Engineer: The target is an Actinomycetota protein containing a DUF1508 domain, possibly just one domain of it, and the binder is a nanobody.

Target sequence: MRFEIKADKGGNYSWWLISSNGQTVAWAGESFASKSNAKRAASSFKAGASAAAFEVYEDKGGHYRWRARRGGNTVAVGGEAFASKSNAQRAADNVQGKAGDADLGE

Starting nanobody: QVQLQESGGGLVQAGGSLRLSCAASGTTFTLIRMGWYRQAPGKEREFVATIFETGATLYADSVKGRFTISRDNAKNTVYLQMNSLKPEDTAVYYCAVSESPFDDDDYWGQGTQVTVSS

Predicted structure:
């Protein structure tokens, strides 16, 4: 897994967590006004992922998603929606277990 | 296919207020991102404000403290409350939404004109 810090079309930044096969497995769930703010958020999630509260929830369309919460804030969101709760939970568990070892370049 | 209907534009005197609305239809998916952009004549389109499904908001520096973005998930509608309007806020305002965390999947409205007279 690796973090990518990229600009959006509005000139704001976010982070994405990319698996070795190129799939987006997580992202910040928001954008930030600067590249350094997005990188700081990615670094904080990387450092705190094992201790964060990962939650699976059902969205309005009946799909399952996950989010990671820390200190009352959402700090990461799953990269896709799932048809089953168990698949969303397995995806969340995988990110929680691997995010701390993901490459965050300088 | 997501379809967007913008409303609330018009002519207002400087110092006045307007509230823009954008209703989204044609989807059962959660809208990950809902926001506003604007384009003045002869200028590039610029970012105004975005609200995310997480509840997080982001504003352009030029509108902070004057504009407020909000969303009503039951109606799939995003709002932009514009207070203390200035002539430089004059532009066509566009609603943009996405079902995806990726920037390249946005759906765009037709735009609504906001004109602020001095």

What is the site like?

Analyst: It spans strands and loops, mixing aromatics such as Trp27 and Phe32 with charged residues such as Asp8, Lys9 and Asp59. Numbering runs sequentially along each chain, without an antibody scheme. All structures and binding effects here are computed, not measured.

Engineer: What do Leu58→Asn and Asp104→Glu do together?

Analyst: The variant is predicted to bind far worse. The nanobody's Leu58, in CDR2, rests against target Asn12, Ser31 and Phe32, while Asp104, in CDR3, has no lasting contact. The variant cannot be placed reliably, so its new contacts are unknown.

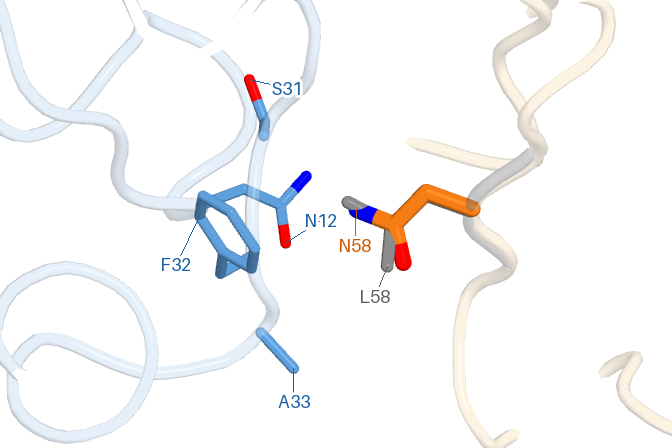
Leu58→Asn near target Asn12, Ser31 and Phe32, overlaid on the earlier pose, with the old side chain gray, the new orange and the target blue. Dashes in these pictures mark polar contacts in a single prediction; the description keeps to bonds found in a majority of the models.

Engineer: And Leu58→His with Asp103→Asn?

Analyst: That ranks worse. Histidine puts a polar ring beside target Phe32. Asp103, in CDR3, lies against target Asp8 and Lys9 and hydrogen-bonds to Lys9's backbone. Asparagine would remove the like-charge pairing with Asp8, but the binding geometry is uncertain and the two effects are inseparable.

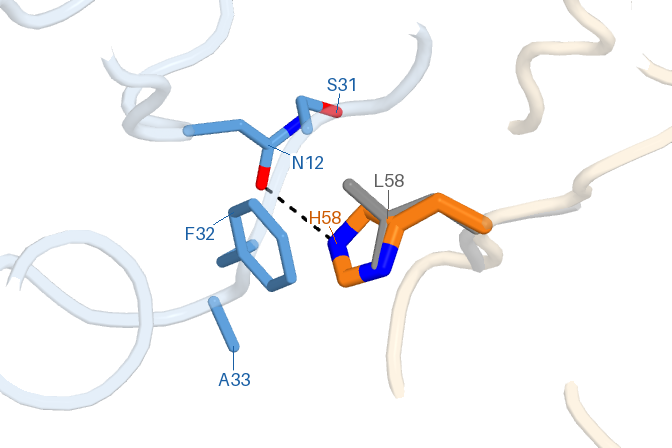
Leu58→His beside target Asn12, Ser31, Phe32 and Ala33.

Engineer: What about Phe52→Gly with Asp103→Asn?

Analyst: A large predicted loss. Phe52, in CDR2, covers target Trp27, Gly29, Glu30 and Ser31. Glycine plausibly leaves that surface bare, though no dependable pose emerges and position 103 changes too.

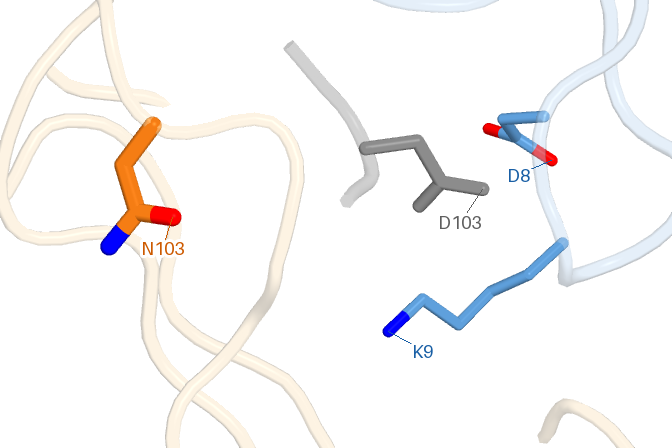
Asp103→Asn near target Asp8 and Lys9, overlaid on the earlier pose.

Engineer: How does Thr30→Glu with Leu58→His fare?

Analyst: It is expected to reduce affinity. Thr30, in CDR1, touches target Asp59. With the new arrangement unresolved, the cost could come from either mutation, although histidine at 58 recurs.

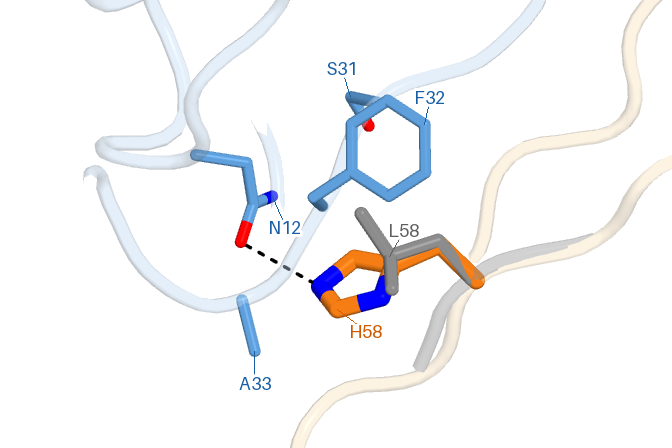
Leu58→His with target Asn12, Ser31, Phe32 and Ala33.

Engineer: Glu53→Thr with Leu58→Tyr?

Analyst: The predicted effect is strongly negative. Glu53, in CDR2, hydrogen-bonds to target Tyr57. Threonine may be too short to reach, and tyrosine too bulky for leucine's place, but there is no trustworthy pose to confirm either.

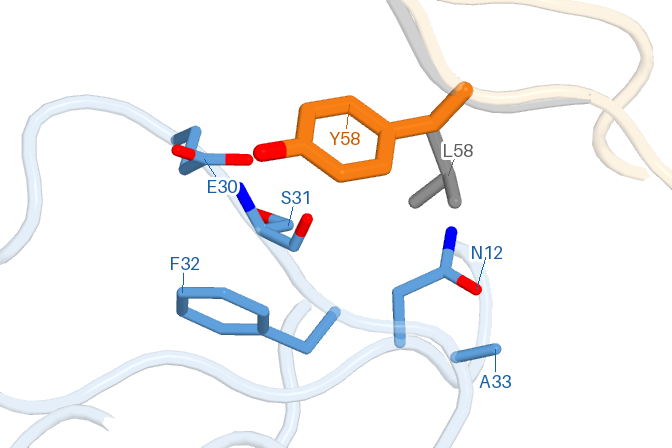
Leu58→Tyr near target Asn12, Glu30, Ser31, Phe32 and Ala33, overlaid on the earlier pose.

Engineer: What does Leu58→Asn do alone?

Analyst: It ranks far worse, again without a reliable placement. Asparagine is close to leucine in size but polar, so the patch around target Phe32 probably wants a nonpolar partner.

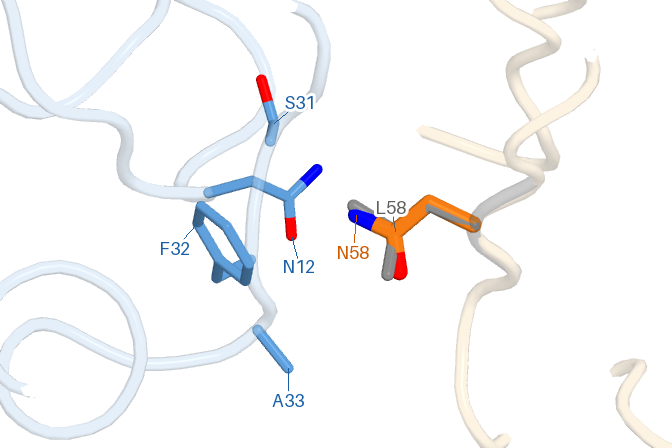
Leu58→Asn beside target Asn12, Ser31, Phe32 and Ala33, overlaid on the earlier pose.

Engineer: And Phe102→Asn?

Analyst: This variant is predicted to bind worse. Phe102, in CDR3, leans on target Thr24. Where asparagine would sit is unclear, but a small amide likely cannot replace the ring's nonpolar surface.

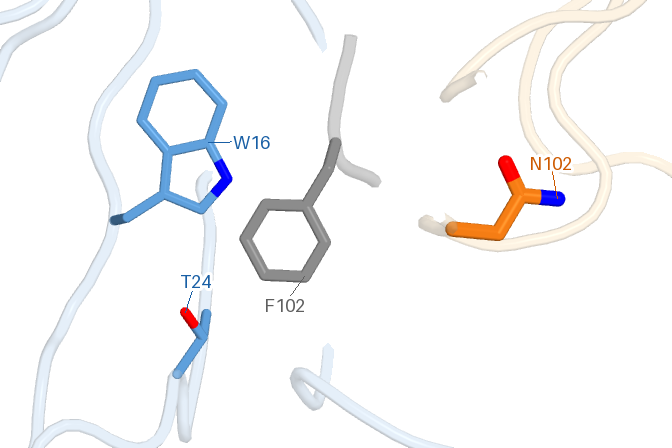
Phe102→Asn near target Trp16 and Thr24, overlaid on the earlier pose.

Engineer: Phe52→Leu with Asp103→Phe?

Analyst: Together they are expected to reduce affinity sharply. Leucine lacks the flat ring that meets target Trp27, and phenylalanine's side chain cannot hydrogen-bond to target Lys9. Either could matter, and the complex is too uncertain to say which.

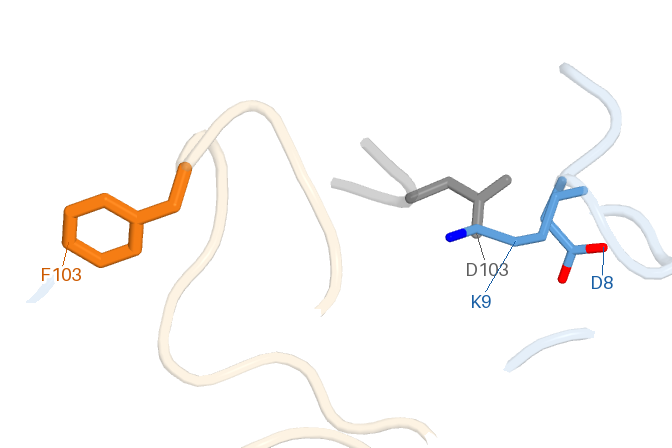
Asp103→Phe near target Asp8 and Lys9, overlaid on the earlier pose.

Engineer: What happens with Thr30→His and Phe52→Asp?

Analyst: They rank far worse, with no convincing pose. Histidine adds bulk by target Asp59, while aspartate brings negative charge toward target Trp27 and Glu30. Every replacement of Phe52 accompanies a loss, suggesting the ring matters, though none is isolated. The starting sequence remains the working design.

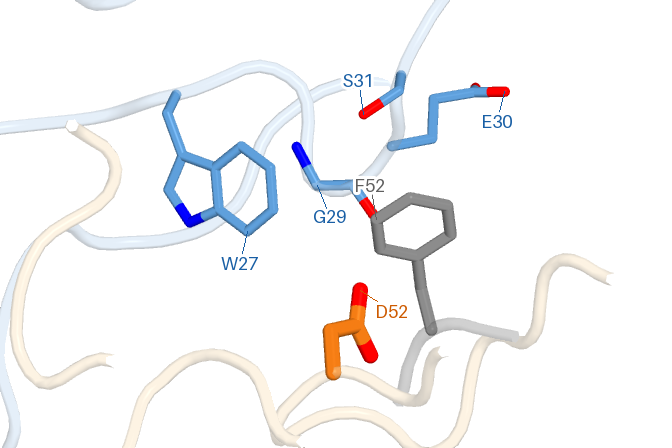
Phe52→Asp beside target Trp27, Gly29, Glu30 and Ser31.

Engineer: How about Phe29→Gly with Thr30→Asp?

Analyst: A large predicted gain, making this the working design. In CDR1, Phe29 gives up its contact with target His63, and glycine only grazes target Asp59, Lys60 and Gly61. Asp30 stays against Asp59 and adds a hydrogen bond to Lys60's backbone.

Elsewhere, the nanobody's Glu53 gains a salt bridge with target Arg65, framework Asn76 hydrogen-bonds to Lys60, and Leu58 reaches Ala33. Removing the ring may let the loop settle better, but the credit belongs to the pair.

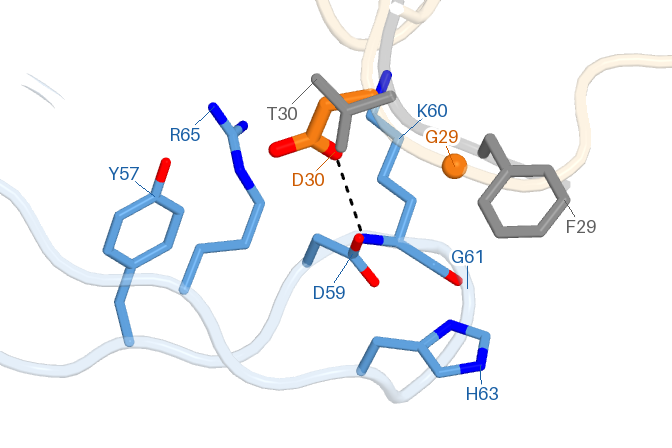
Phe29→Gly and Thr30→Asp among target Tyr57, Asp59, Lys60, Gly61, His63 and Arg65.

Engineer: On that background, what do Leu58→Asn and Asp104→Glu do?

Analyst: The predicted effect is strongly negative again, and the placement is unreliable. Asp104 only brushes target Lys9, so the likelier cause is losing leucine against target Phe32 and its neighbors, as the earlier single mutation suggests.

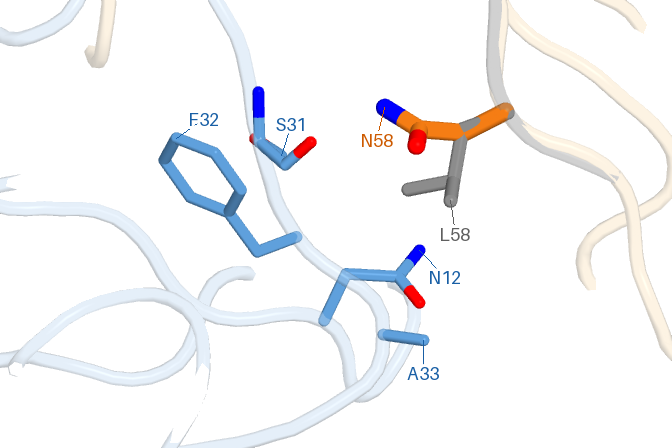
Leu58→Asn near target Asn12, Ser31, Phe32 and Ala33, overlaid on the earlier pose.

Engineer: And Ser100→Thr with Asp104→Glu?

Analyst: This pair is expected to enhance affinity, and both mutations join the working design. Neither serine nor threonine at 100 holds a target contact, and Glu104 skims target Lys9 just as aspartate does. The nanobody's Pro101 now touches target Trp16, so the benefit may be indirect, through the shape of CDR3.

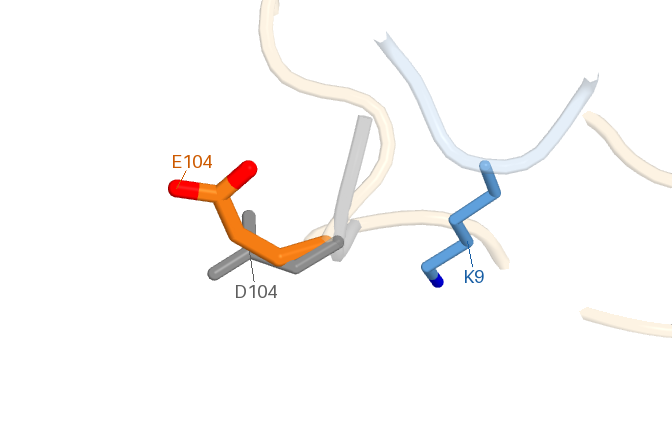
Asp104→Glu near target Lys9.

Engineer: Gly29→Ala with Asp103→Asn?

Analyst: That is predicted to bind much worse. Alanine makes only glancing contact with target Lys60. Asn103 stays against target Asp8 and Lys9 and keeps the hydrogen bond from its own backbone, but loses the one to Lys9's backbone. Framework Tyr37 gains target Gly10, while Pro101 loses Trp16. Relieving the like-charge pairing apparently cannot offset these changes, though either mutation could be responsible.

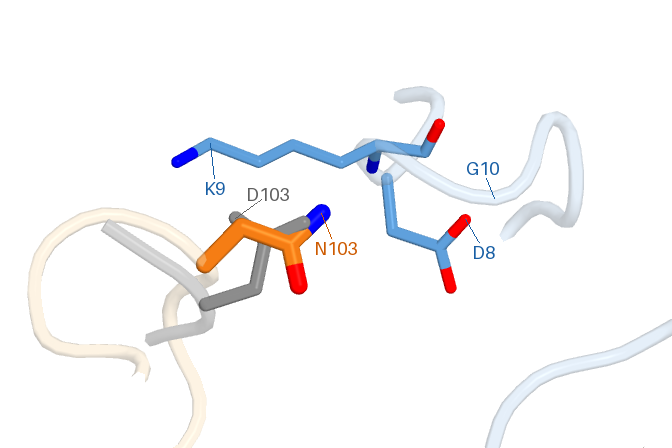
Asp103→Asn beside target Asp8, Lys9 and Gly10.

Engineer: Leu58→Glu with Asp103→Glu?

Analyst: The variant ranks far worse. One glutamate puts charge against target Phe32, and the other may be too long for aspartate's hydrogen bond to target Lys9. Both are inferences, since the binding mode is unresolved.

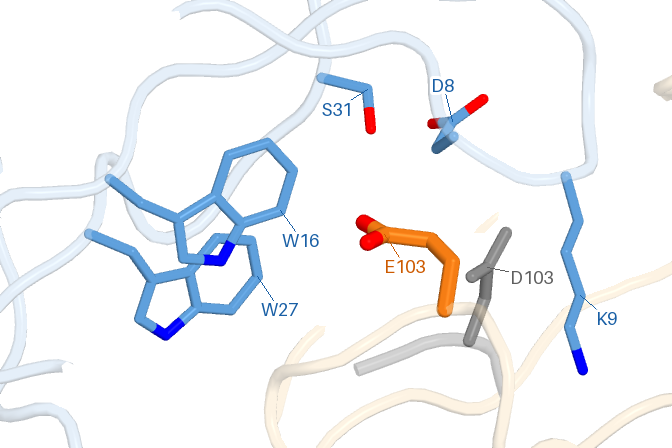
Asp103→Glu with target Asp8, Lys9, Trp16, Trp27 and Ser31.

Engineer: What about Leu58→Ile?

Analyst: It is predicted to bind better and enters the working design. Isoleucine keeps target Asn12, Phe32 and Ala33 but lets go of Ser31. Its aliphatic character fits the apparent preference here, although the contacts don't explain its advantage over leucine.

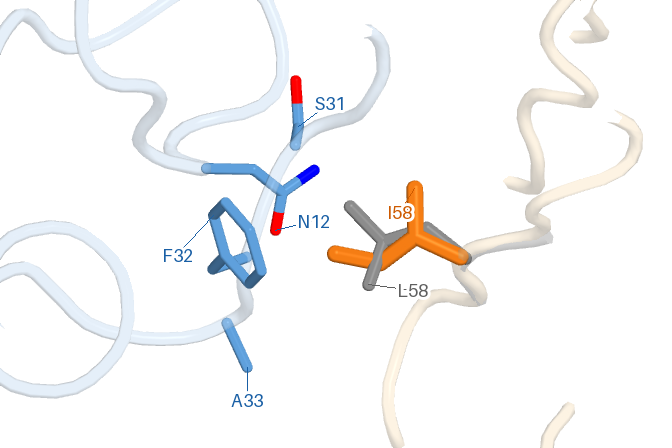
Leu58→Ile against target Asn12, Ser31, Phe32 and Ala33.

Engineer: Pro101→Leu?

Analyst: A large predicted loss. Proline, in CDR3, sits against target Trp16 and Trp27. Leucine keeps Trp16 but trades Trp27 for Thr24 and Gly79. The nanobody's Asp30 gains contact with target Lys60, but Arg33 loses its salt bridge with target Asp8, and Glu53 its hydrogen bond to Tyr57. Proline's compact, rigid ring probably keeps the wider interface aligned.

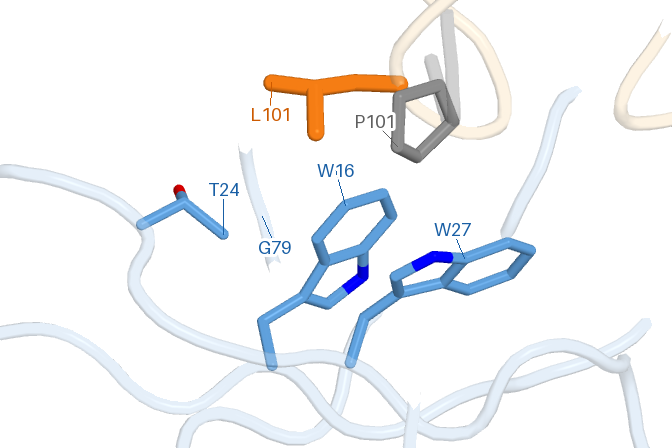
Pro101→Leu among target Trp16, Thr24, Trp27 and Gly79.

Engineer: And Gly29→Leu?

Analyst: It is expected to reduce affinity greatly. Glycine scarcely meets the target, whereas leucine reaches target His63, as the original phenylalanine does. Glu53's salt bridge with target Arg65 disappears. With the alanine variant also ranking lower, this position seems to favor glycine's small size or flexibility.

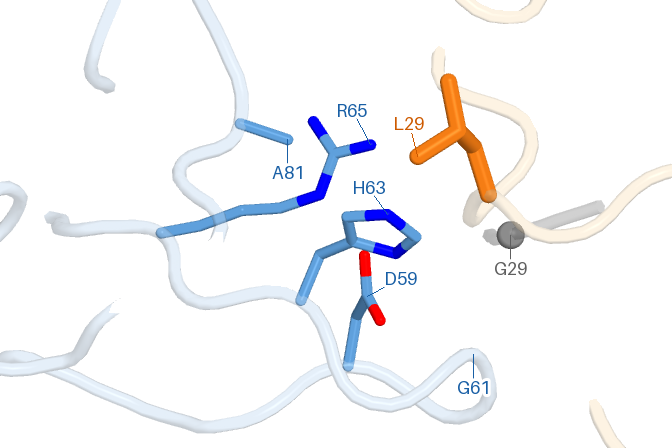
Gly29→Leu near target Asp59, Gly61, His63, Arg65 and Ala81.

Engineer: Which design comes out best overall?

Analyst: The one carrying Phe29→Gly, Thr30→Asp, Leu58→Ile, Ser100→Thr and Asp104→Glu. It is predicted to bind far better than the start, with a confidently modelled interface.

Final nanobody: QVQLQESGGGLVQAGGSLRLSCAASGTTGDLIRMGWYRQAPGKEREFVATIFETGATIYADSVKGRFTISRDNAKNTVYLQMNSLKPEDTAVYYCAVSETPFDEDDYWGQGTQVTVSS

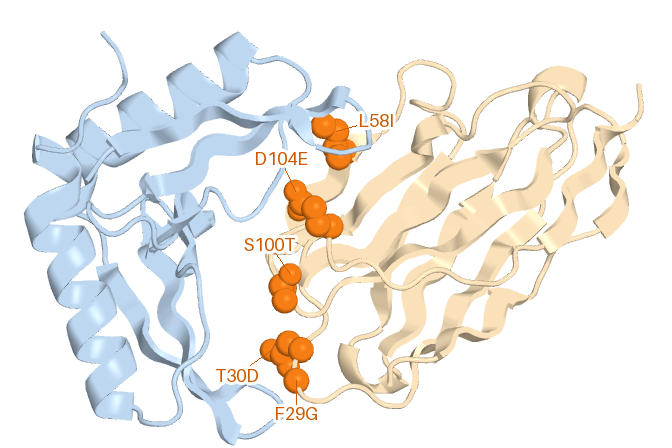
The whole final complex, with the target pale blue, the binder pale orange and side chains that differ from the start as orange spheres.

Engineer: So what does this target want from a binder?

Analyst: The predictions favor a nonpolar center: aromatic Phe52 against target Trp27, aliphatic Ile58 against target Phe32, and Pro101 and Phe102 against target Trp16. Around it they favor well-placed polar groups: Asp30 and Asn76 at target Lys60, Glu53 at target Tyr57 and Arg65, Arg33 at target Asp8, and Asp103 and Asp106 at target Lys9. Glycine suits binder position 29, and Thr100 with Glu104 helps as a pair.

They disfavor bulk at 29, polar or aromatic residues at 58, leucine at 101 and asparagine at 102. Replacing Phe52 or Asp103 also looks risky, though that evidence comes only from paired mutations.